Antibody Fv design against a Micrococcales plasmid stabilization protein

The starting design was an antibody Fv that sat across strands, loops and helices of a plasmid stabilization protein from Micrococcales. All complexes described here were modeled, and the binding outcomes were predicted from them rather than measured.

Target sequence: MTARRVVSTRRADEDIVRALEGYLEAEAREAASDLIQALQDARDLLSMHPSLGSARHAAETGILELRSLALRRFPFILFYTDDADAVRIHRVLHSSRDLPAELTGD

Starting design: VH: EVQLVQSGAEVKKPGSSVKVSCKASGYTSRQRVMHWVRQAPGQSLEWIGYINRLFREADYNQKFKNRATLTVDNPTNTAYMELSSLRSEDTAFYYCVNLEGDLFYWGQGTLVTVSS VL: DIQLTQSPSTLSASVGDRVTITCRASESVKQFGKNYLTWFQQKPGKAPKLLMYAASKLASGVPSRFSGSGSGTEFTLTISSLQPDDFATYYCQQHKNDPWSFGQGTKVEVK

Computed backbone of the complex, before any changes:
């Protein structure tokens, strides 16, 4: 099994910055650092096991082959696809959001 | 076995727009992304961005963010690159590029010449 | 953004010569143990042709006189014995990160 390149879209990067800013504004520096580590651990996991995430959101959104992976100890979900060139993370969203609307929006 | 066929050469005046097409065949279901690259005559290559045909969303090199528009027409397997407010510096070969793993598949290129 | 710098910019050589081209990256192009460094060959009026991928792996149909080495930030392309078909411009490229980056090119021309 060969490791896959894992990349983030611009929109996913913006999602991550927003999440980190939320913890920093709450003066939760250790939580922000732990979130960065959780994201890296998730990237490592997806690089070796791109099919690990749940397909439950695919039908609801109409986005075929969309998969999701919940972060350990954080209320964030990575939405990704296993593309021919890379595992591509499209969004990093808080689990309380209206996920179908967020995933099908602009 | 991806094959990419681009539209023909164009001659444009400064200030106008150009839209280059790239028709793909031989796709697998995982081929969701089309990249665009340009090369001015005698110069190196420059990445413009990519379009994701599943989400219909594009990511751009910051240099082109306000002038380039990448789109896709999924029924025809055709991607488009539009560049507006053309300048003489935009004279280049424009390529669509698709990847499978680390293997690059290039369109034949479209020469866009911008001259007054 | 990752910048790629090639040297030399132009190289004059004769058939049979050993040719070495270097590519230096401003930051590592390695992810999960793999180098996302590609070499292309380009002749006038043609699209770039894939030569090497993952720094050292030969593309299909490319002669074994081509080899690649290096890791992280420093890479070389070597042609062990230059042939007439090898007079061309060579580019290194990275796709570890967007935007993709290309070296400025190395033109290998007849001495």

Binder residues carry the prefix H: (heavy chain) or L: (light chain) and are numbered sequentially along each chain; target residues have no prefix. CDR-H1 lay against an acidic patch around Glu65, Asp82 and Asp83, CDR-H2 covered Ile63 and His90, and CDR-H3 met Ala84 and Asp85. The light chain rested on Arg5, Val6 and the helix bearing Arg43.

The first candidate changed L:Lys34 to Thr and L:Tyr36 to Trp. The lysine had no stable contact, while the tyrosine lay against Arg5 and hydrogen-bonded to its backbone. Our model estimated that the pair boosted binding, making this the running best. The tryptophan gave up the hydrogen bond but spread over Ala3, Arg4 and Arg5, and the threonine grazed Thr2 and Ala3. Broader coverage of this segment probably helped, though neither replacement was tried alone.

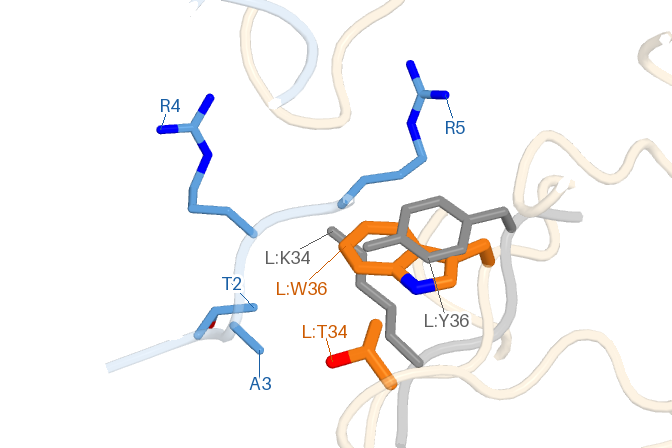
L:Lys34 to Thr and L:Tyr36 to Trp, with old side chains gray, new ones orange, and target Thr2, Ala3, Arg4 and Arg5 blue. These views use one predicted model apiece and draw its polar contacts as dashes; the description keeps to bonds found in a majority of the models.

H:Arg32 to Tyr replaced a residue that formed salt bridges with Glu65 and Asp83 and a hydrogen bond to the Asp82 backbone. It was expected to weaken the complex and was dropped. The ring still lay against both acids, but a neutral side chain apparently could not make up for the lost charge pairing.

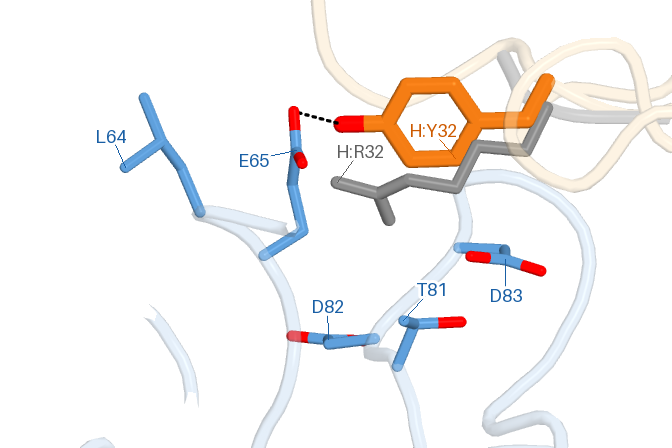
H:Arg32 to Tyr beside Glu65, Asp82 and Asp83.

The next candidate combined H:Arg32 to Tyr with H:Leu54 to Val and L:His95 to Glu. The leucine had rested on Ile63, and the histidine had held Arg5 through packing and a backbone hydrogen bond. The binder was predicted to underperform the running best by far. It could not be placed reliably on the target, so no contacts were available to explain the loss.

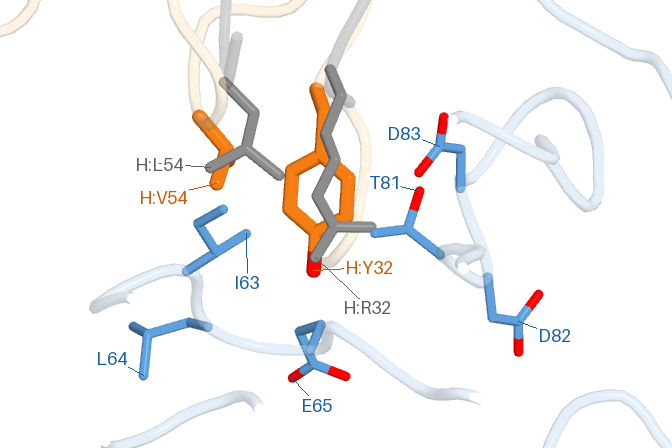
H:Arg32 to Tyr and H:Leu54 to Val near Ile63, Glu65 and Asp83.

H:Asn52 to Asp altered a residue that only brushed Arg88 and His90. Our calculations indicated that it disfavored complex formation. The aspartate found no salt bridge with Arg88, and H:Arg32 lost its bond to the Asp82 backbone. An unpaired charge near the acidic patch may have been costly.

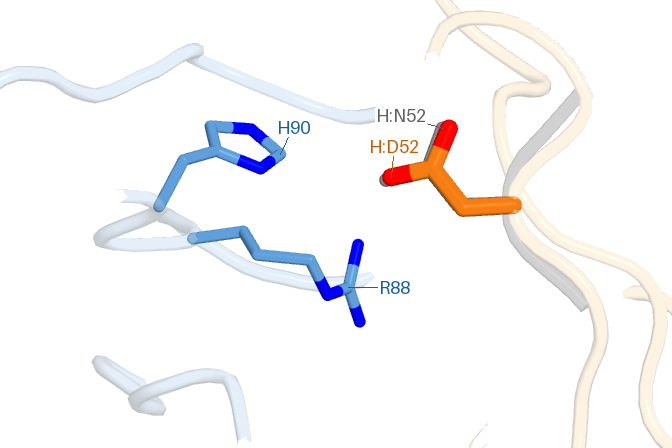
H:Asn52 to Asp beside Arg88 and His90.

H:Arg30 to Met replaced a residue that paired with Asp82, lay against Asp83 and Ala84, and hydrogen-bonded along their backbone, although it sat near the like-charged Arg4. Our model estimated that this diminished binding. Methionine merely skimmed Ala84, suggesting that the position needed a positive, hydrogen-bonding tip.

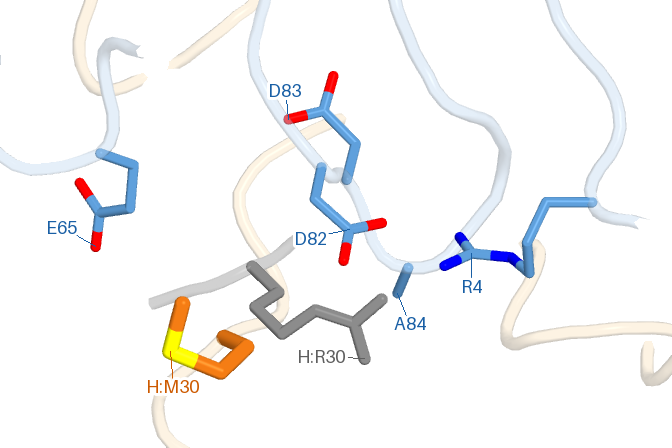
H:Arg30 to Met among Arg4, Asp82, Asp83 and Ala84.

L:Gln31 to Glu changed a residue in faint contact with Arg5, Val6 and Arg43. It was expected to strengthen the complex and was carried forward. The glutamate formed a salt bridge with Arg43, the likely source of the gain, since the side chain acquired a charge with little change in shape.

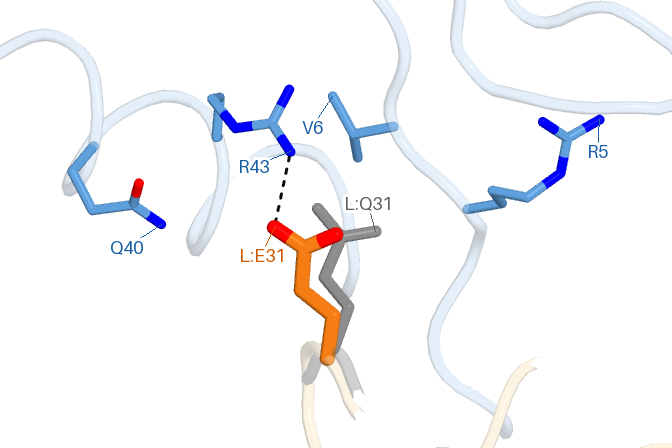
L:Gln31 to Glu near Arg5, Val6, Gln40 and Arg43.

L:Phe32 to Val came with L:Thr34 to Leu. The phenylalanine had covered Val6, Arg43, Asp44 and Ser47, and the threonine had just reached Ala3. The binder was predicted to underperform the running best. Leucine settled against Ala3, but valine lost Val6 and Arg43 while picking up Met48, and L:Glu31 gained a hydrogen bond to Gln40 but came close to the like-charged Asp44. Losing the ring's reach plausibly outweighed the gains, though the replacements were not separated.

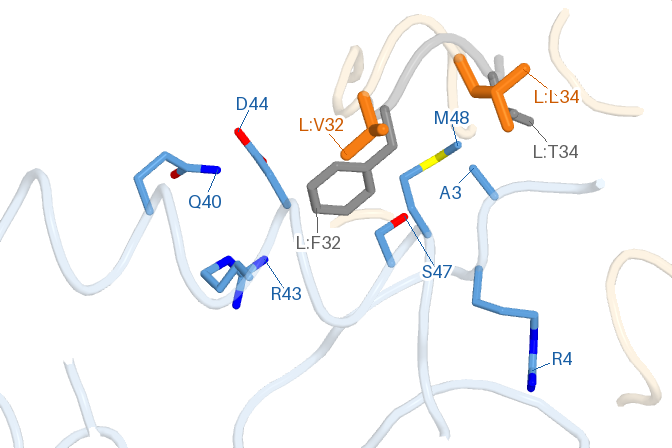
L:Phe32 to Val and L:Thr34 to Leu with Ala3, Arg43, Asp44, Ser47 and Met48.

Another candidate changed H:Arg30 to Lys, H:Arg56 to Leu and L:His95 to Tyr. H:Arg30 had gripped Asp82 through Ala84, H:Arg56 had no lasting partner, and L:His95 had held Arg5. Our calculations indicated that the set favored complex formation, and it became the running best. Lysine kept the Asp82 salt bridge with fewer backbone bonds and no close approach to Arg4. Tyrosine preserved the Arg5 contacts, and leucine stayed off the target. Less positive charge facing an arginine-rich surface may have helped, but no single replacement could be credited.

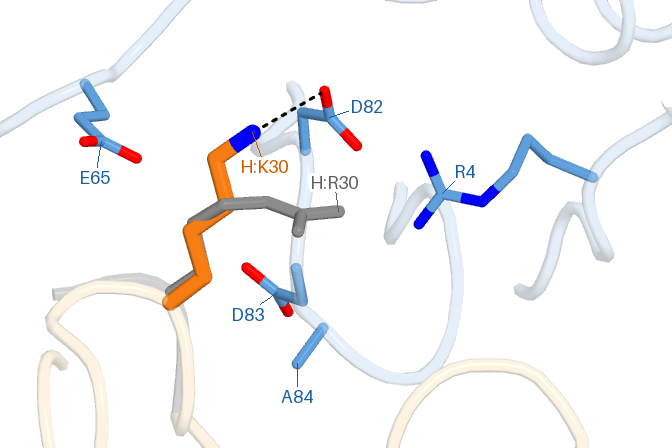
H:Arg30 to Lys among Arg4, Asp82, Asp83 and Ala84.

H:Lys30 to Arg and H:Gln31 to Arg replaced the partner of Asp82 and a residue grazing Ala84. Our model estimated that they greatly diminished binding. H:Arg30 recovered its backbone bonds and its closeness to Arg4, while H:Arg31 hardly met Ala84. These contacts did not explain so large a loss.

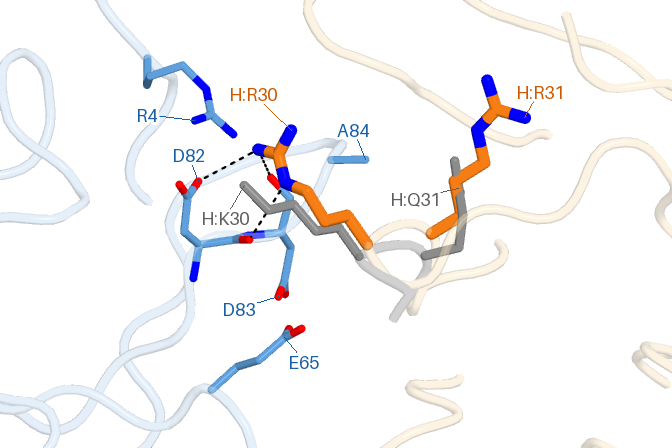
H:Lys30 to Arg and H:Gln31 to Arg near Arg4, Asp82 and Ala84.

H:Arg32 to Tyr was then tried in the updated running best, where the arginine still bridged Glu65 and Asp83. It was again expected to weaken the complex. Tyrosine hydrogen-bonded to Glu65, which seemed a poor substitute for the salt bridges.

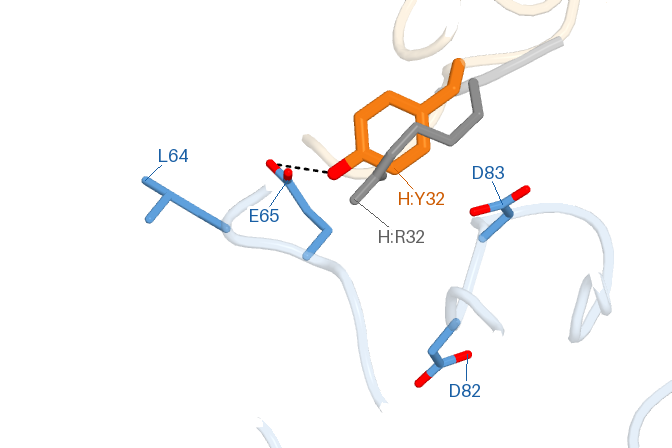
H:Arg32 to Tyr with Leu64, Glu65, Asp82 and Asp83.

H:Lys30 to Arg, H:Gln31 to Arg and H:Arg32 to Tyr together altered the stretch facing Glu65 and Asp82 through Ala84. The binder was predicted to fall far short of the running best. H:Arg31 leaned on Ala84 and H:Asp59 paired with Arg10, but H:Tyr32 had no salt bridges and no hold on Asp83, which probably contributed to the loss.

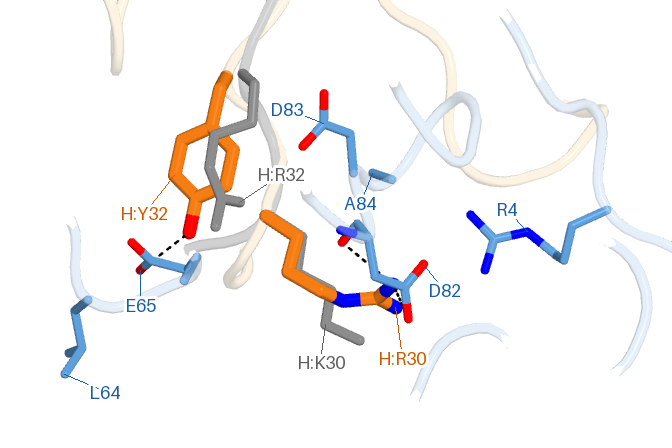
H:Lys30 to Arg and H:Arg32 to Tyr near Arg4, Glu65, Asp82 and Asp83.

H:Gln31 to Arg was next made alone, at the edge of Ala84. Our calculations indicated that it strongly disfavored complex formation. The arginine found no stable partner, H:Lys30 slipped off Asp83, and H:Asp59 stopped packing against Arg10, although new contacts appeared at Asp85 and Arg88. The long, charged side chain may have shifted how the heavy chain sat, and it could account for much of the loss in the earlier candidates that carried it.

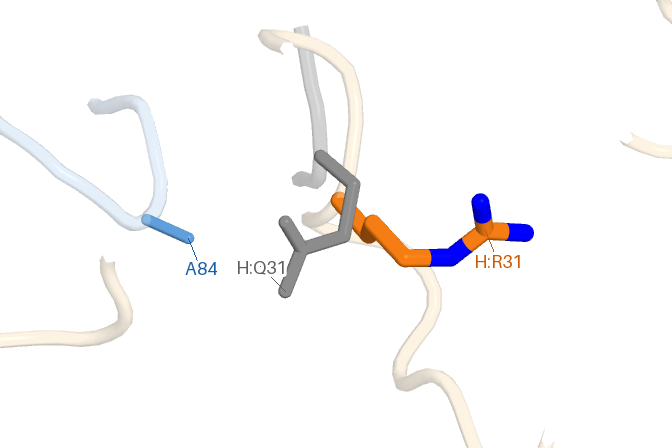
H:Gln31 to Arg beside Ala84.

H:Lys30 to Arg, H:Leu56 to Asn and L:Glu31 to Gln changed, respectively, the partner of Asp82, a residue off the interface and the partner of Arg43. Our model estimated that they diminished binding. The Asp82 salt bridge survived and the asparagine made no stable contact, but the Arg43 bridge vanished. That was the likeliest cause, given the earlier gain from glutamate alone.

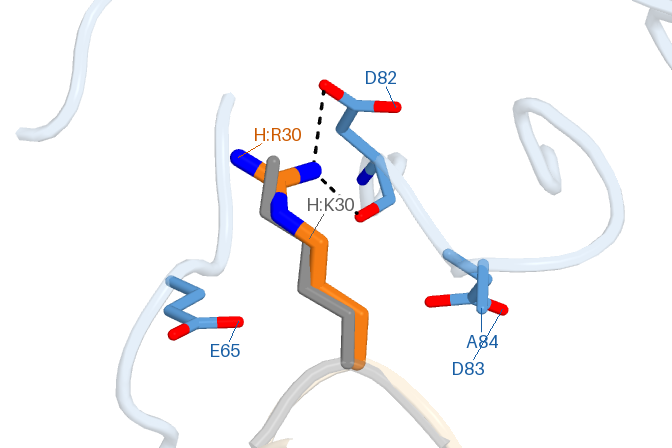
H:Lys30 to Arg with Glu65, Asp82, Asp83 and Ala84.

H:Lys30 to Arg and H:Arg32 to Tyr replaced both residues that formed salt bridges with the acidic patch. The pair was expected to weaken the complex. H:Arg30 still bridged to Asp82, but this apparently could not offset H:Tyr32 offering only packing and a hydrogen bond to Glu65.

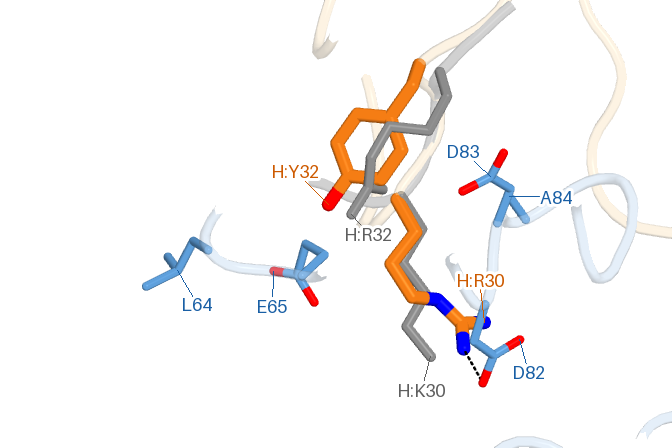
H:Lys30 to Arg and H:Arg32 to Tyr beside Glu65, Asp82 and Asp83.

H:Gln31 to Arg and H:Asn52 to Asp changed residues that lightly touched Ala84, and Arg88 and His90, respectively. The binder was predicted to underperform the running best. The arginine remained marginal, H:Lys30 left Asp83, and the new aspartate approached that same acid, suggesting repulsion. The contacts did not show why the loss was milder than with H:Arg31 alone.

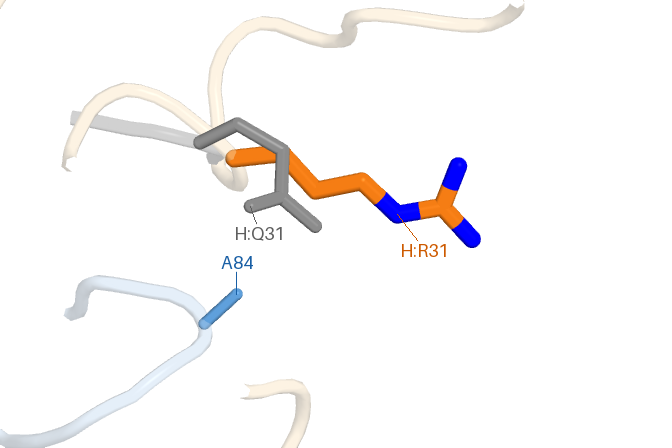
H:Gln31 to Arg next to Ala84.

H:Lys30 to Arg was also paired with L:Pro99 to His. The lysine had held Asp82 through Ala84, while the proline had no regular contact. Our calculations indicated that the pair favored complex formation, and both were kept. H:Arg30 regained hydrogen bonds to the Asp82 and Asp83 backbone. The histidine stayed off the target, but neighboring L:Asp98 formed a salt bridge with Arg5, and H:Arg32 settled against Thr81 and Arg88. Removing proline may have let CDR-L3 adjust, though its effect was not isolated.

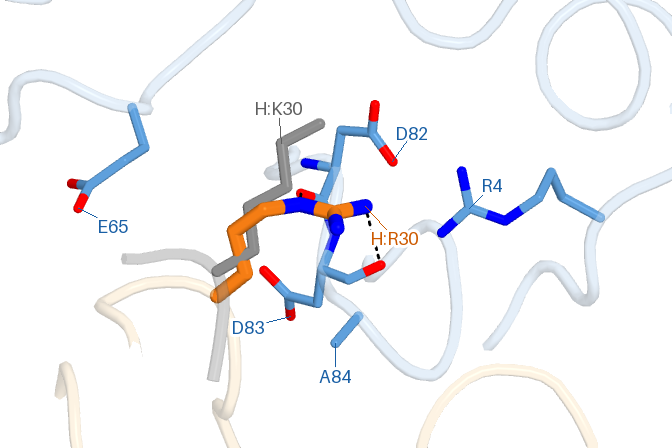
H:Lys30 to Arg among Arg4, Asp82, Asp83 and Ala84.

H:Asp59 to Gly and L:Phe32 to Tyr replaced a residue resting on Arg10 and the ring spanning Val6 and the Arg43 helix. Our model estimated that they diminished binding. Tyrosine kept the ring's contacts, reached Ala3 and hydrogen-bonded to Arg43, but glycine let go of Arg10, and L:Asp98 lost its Arg5 bridge and Val7 contact. Those losses may have outweighed the additions.

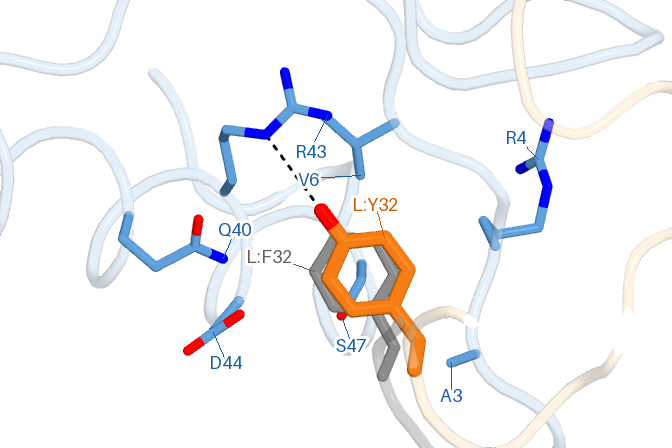
L:Phe32 to Tyr with Ala3, Val6, Arg43, Asp44 and Ser47.

The overall best was the candidate that introduced L:His99. Relative to the start, it carried H:Arg56 to Leu, L:Gln31 to Glu, L:Lys34 to Thr, L:Tyr36 to Trp, L:His95 to Tyr and L:Pro99 to His. It was predicted to bind far better than the starting design, with a confidently modeled interface.

Final design: VH: EVQLVQSGAEVKKPGSSVKVSCKASGYTSRQRVMHWVRQAPGQSLEWIGYINRLFLEADYNQKFKNRATLTVDNPTNTAYMELSSLRSEDTAFYYCVNLEGDLFYWGQGTLVTVSS VL: DIQLTQSPSTLSASVGDRVTITCRASESVKEFGTNWLTWFQQKPGKAPKLLMYAASKLASGVPSRFSGSGSGTEFTLTISSLQPDDFATYYCQQYKNDHWSFGQGTKVEVK

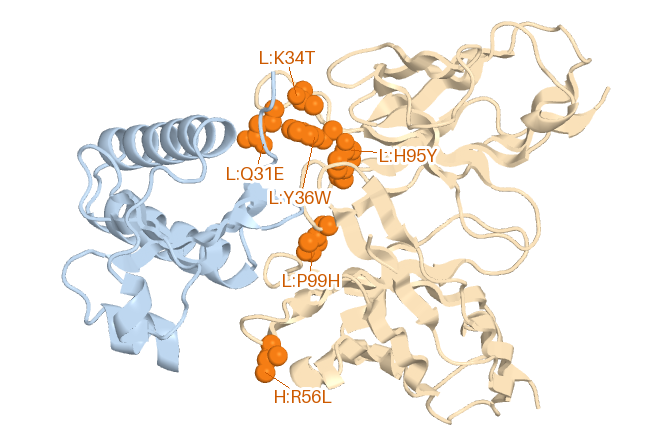
The whole final complex, with the target pale blue, the binder pale orange and side chains that differ from the start as orange spheres.

The predictions favored a binder that matched the target's charges patch by patch. The acidic side called for Arg or Lys at H:30 against Asp82 and Arg at H:32 against Asp83. The basic side suited acids, most clearly L:Glu31 at Arg43, with L:Asp98 at Arg5 and Arg88 and H:Glu57 at Arg11 also present in the best design. Large aromatic side chains supplied much of the packing: L:Phe32 on Val6 and the helix, L:Trp36 and L:Tyr95 around Arg5, and H:Phe55 beside H:Leu54 on Ile63. The predictions argued most strongly against Arg at H:31, and also against Met at H:30, Tyr at H:32 and Asp at H:52. Shrinking L:Phe32, H:Leu54 or H:Asp59 also looked unfavorable, although each was tried only alongside other replacements.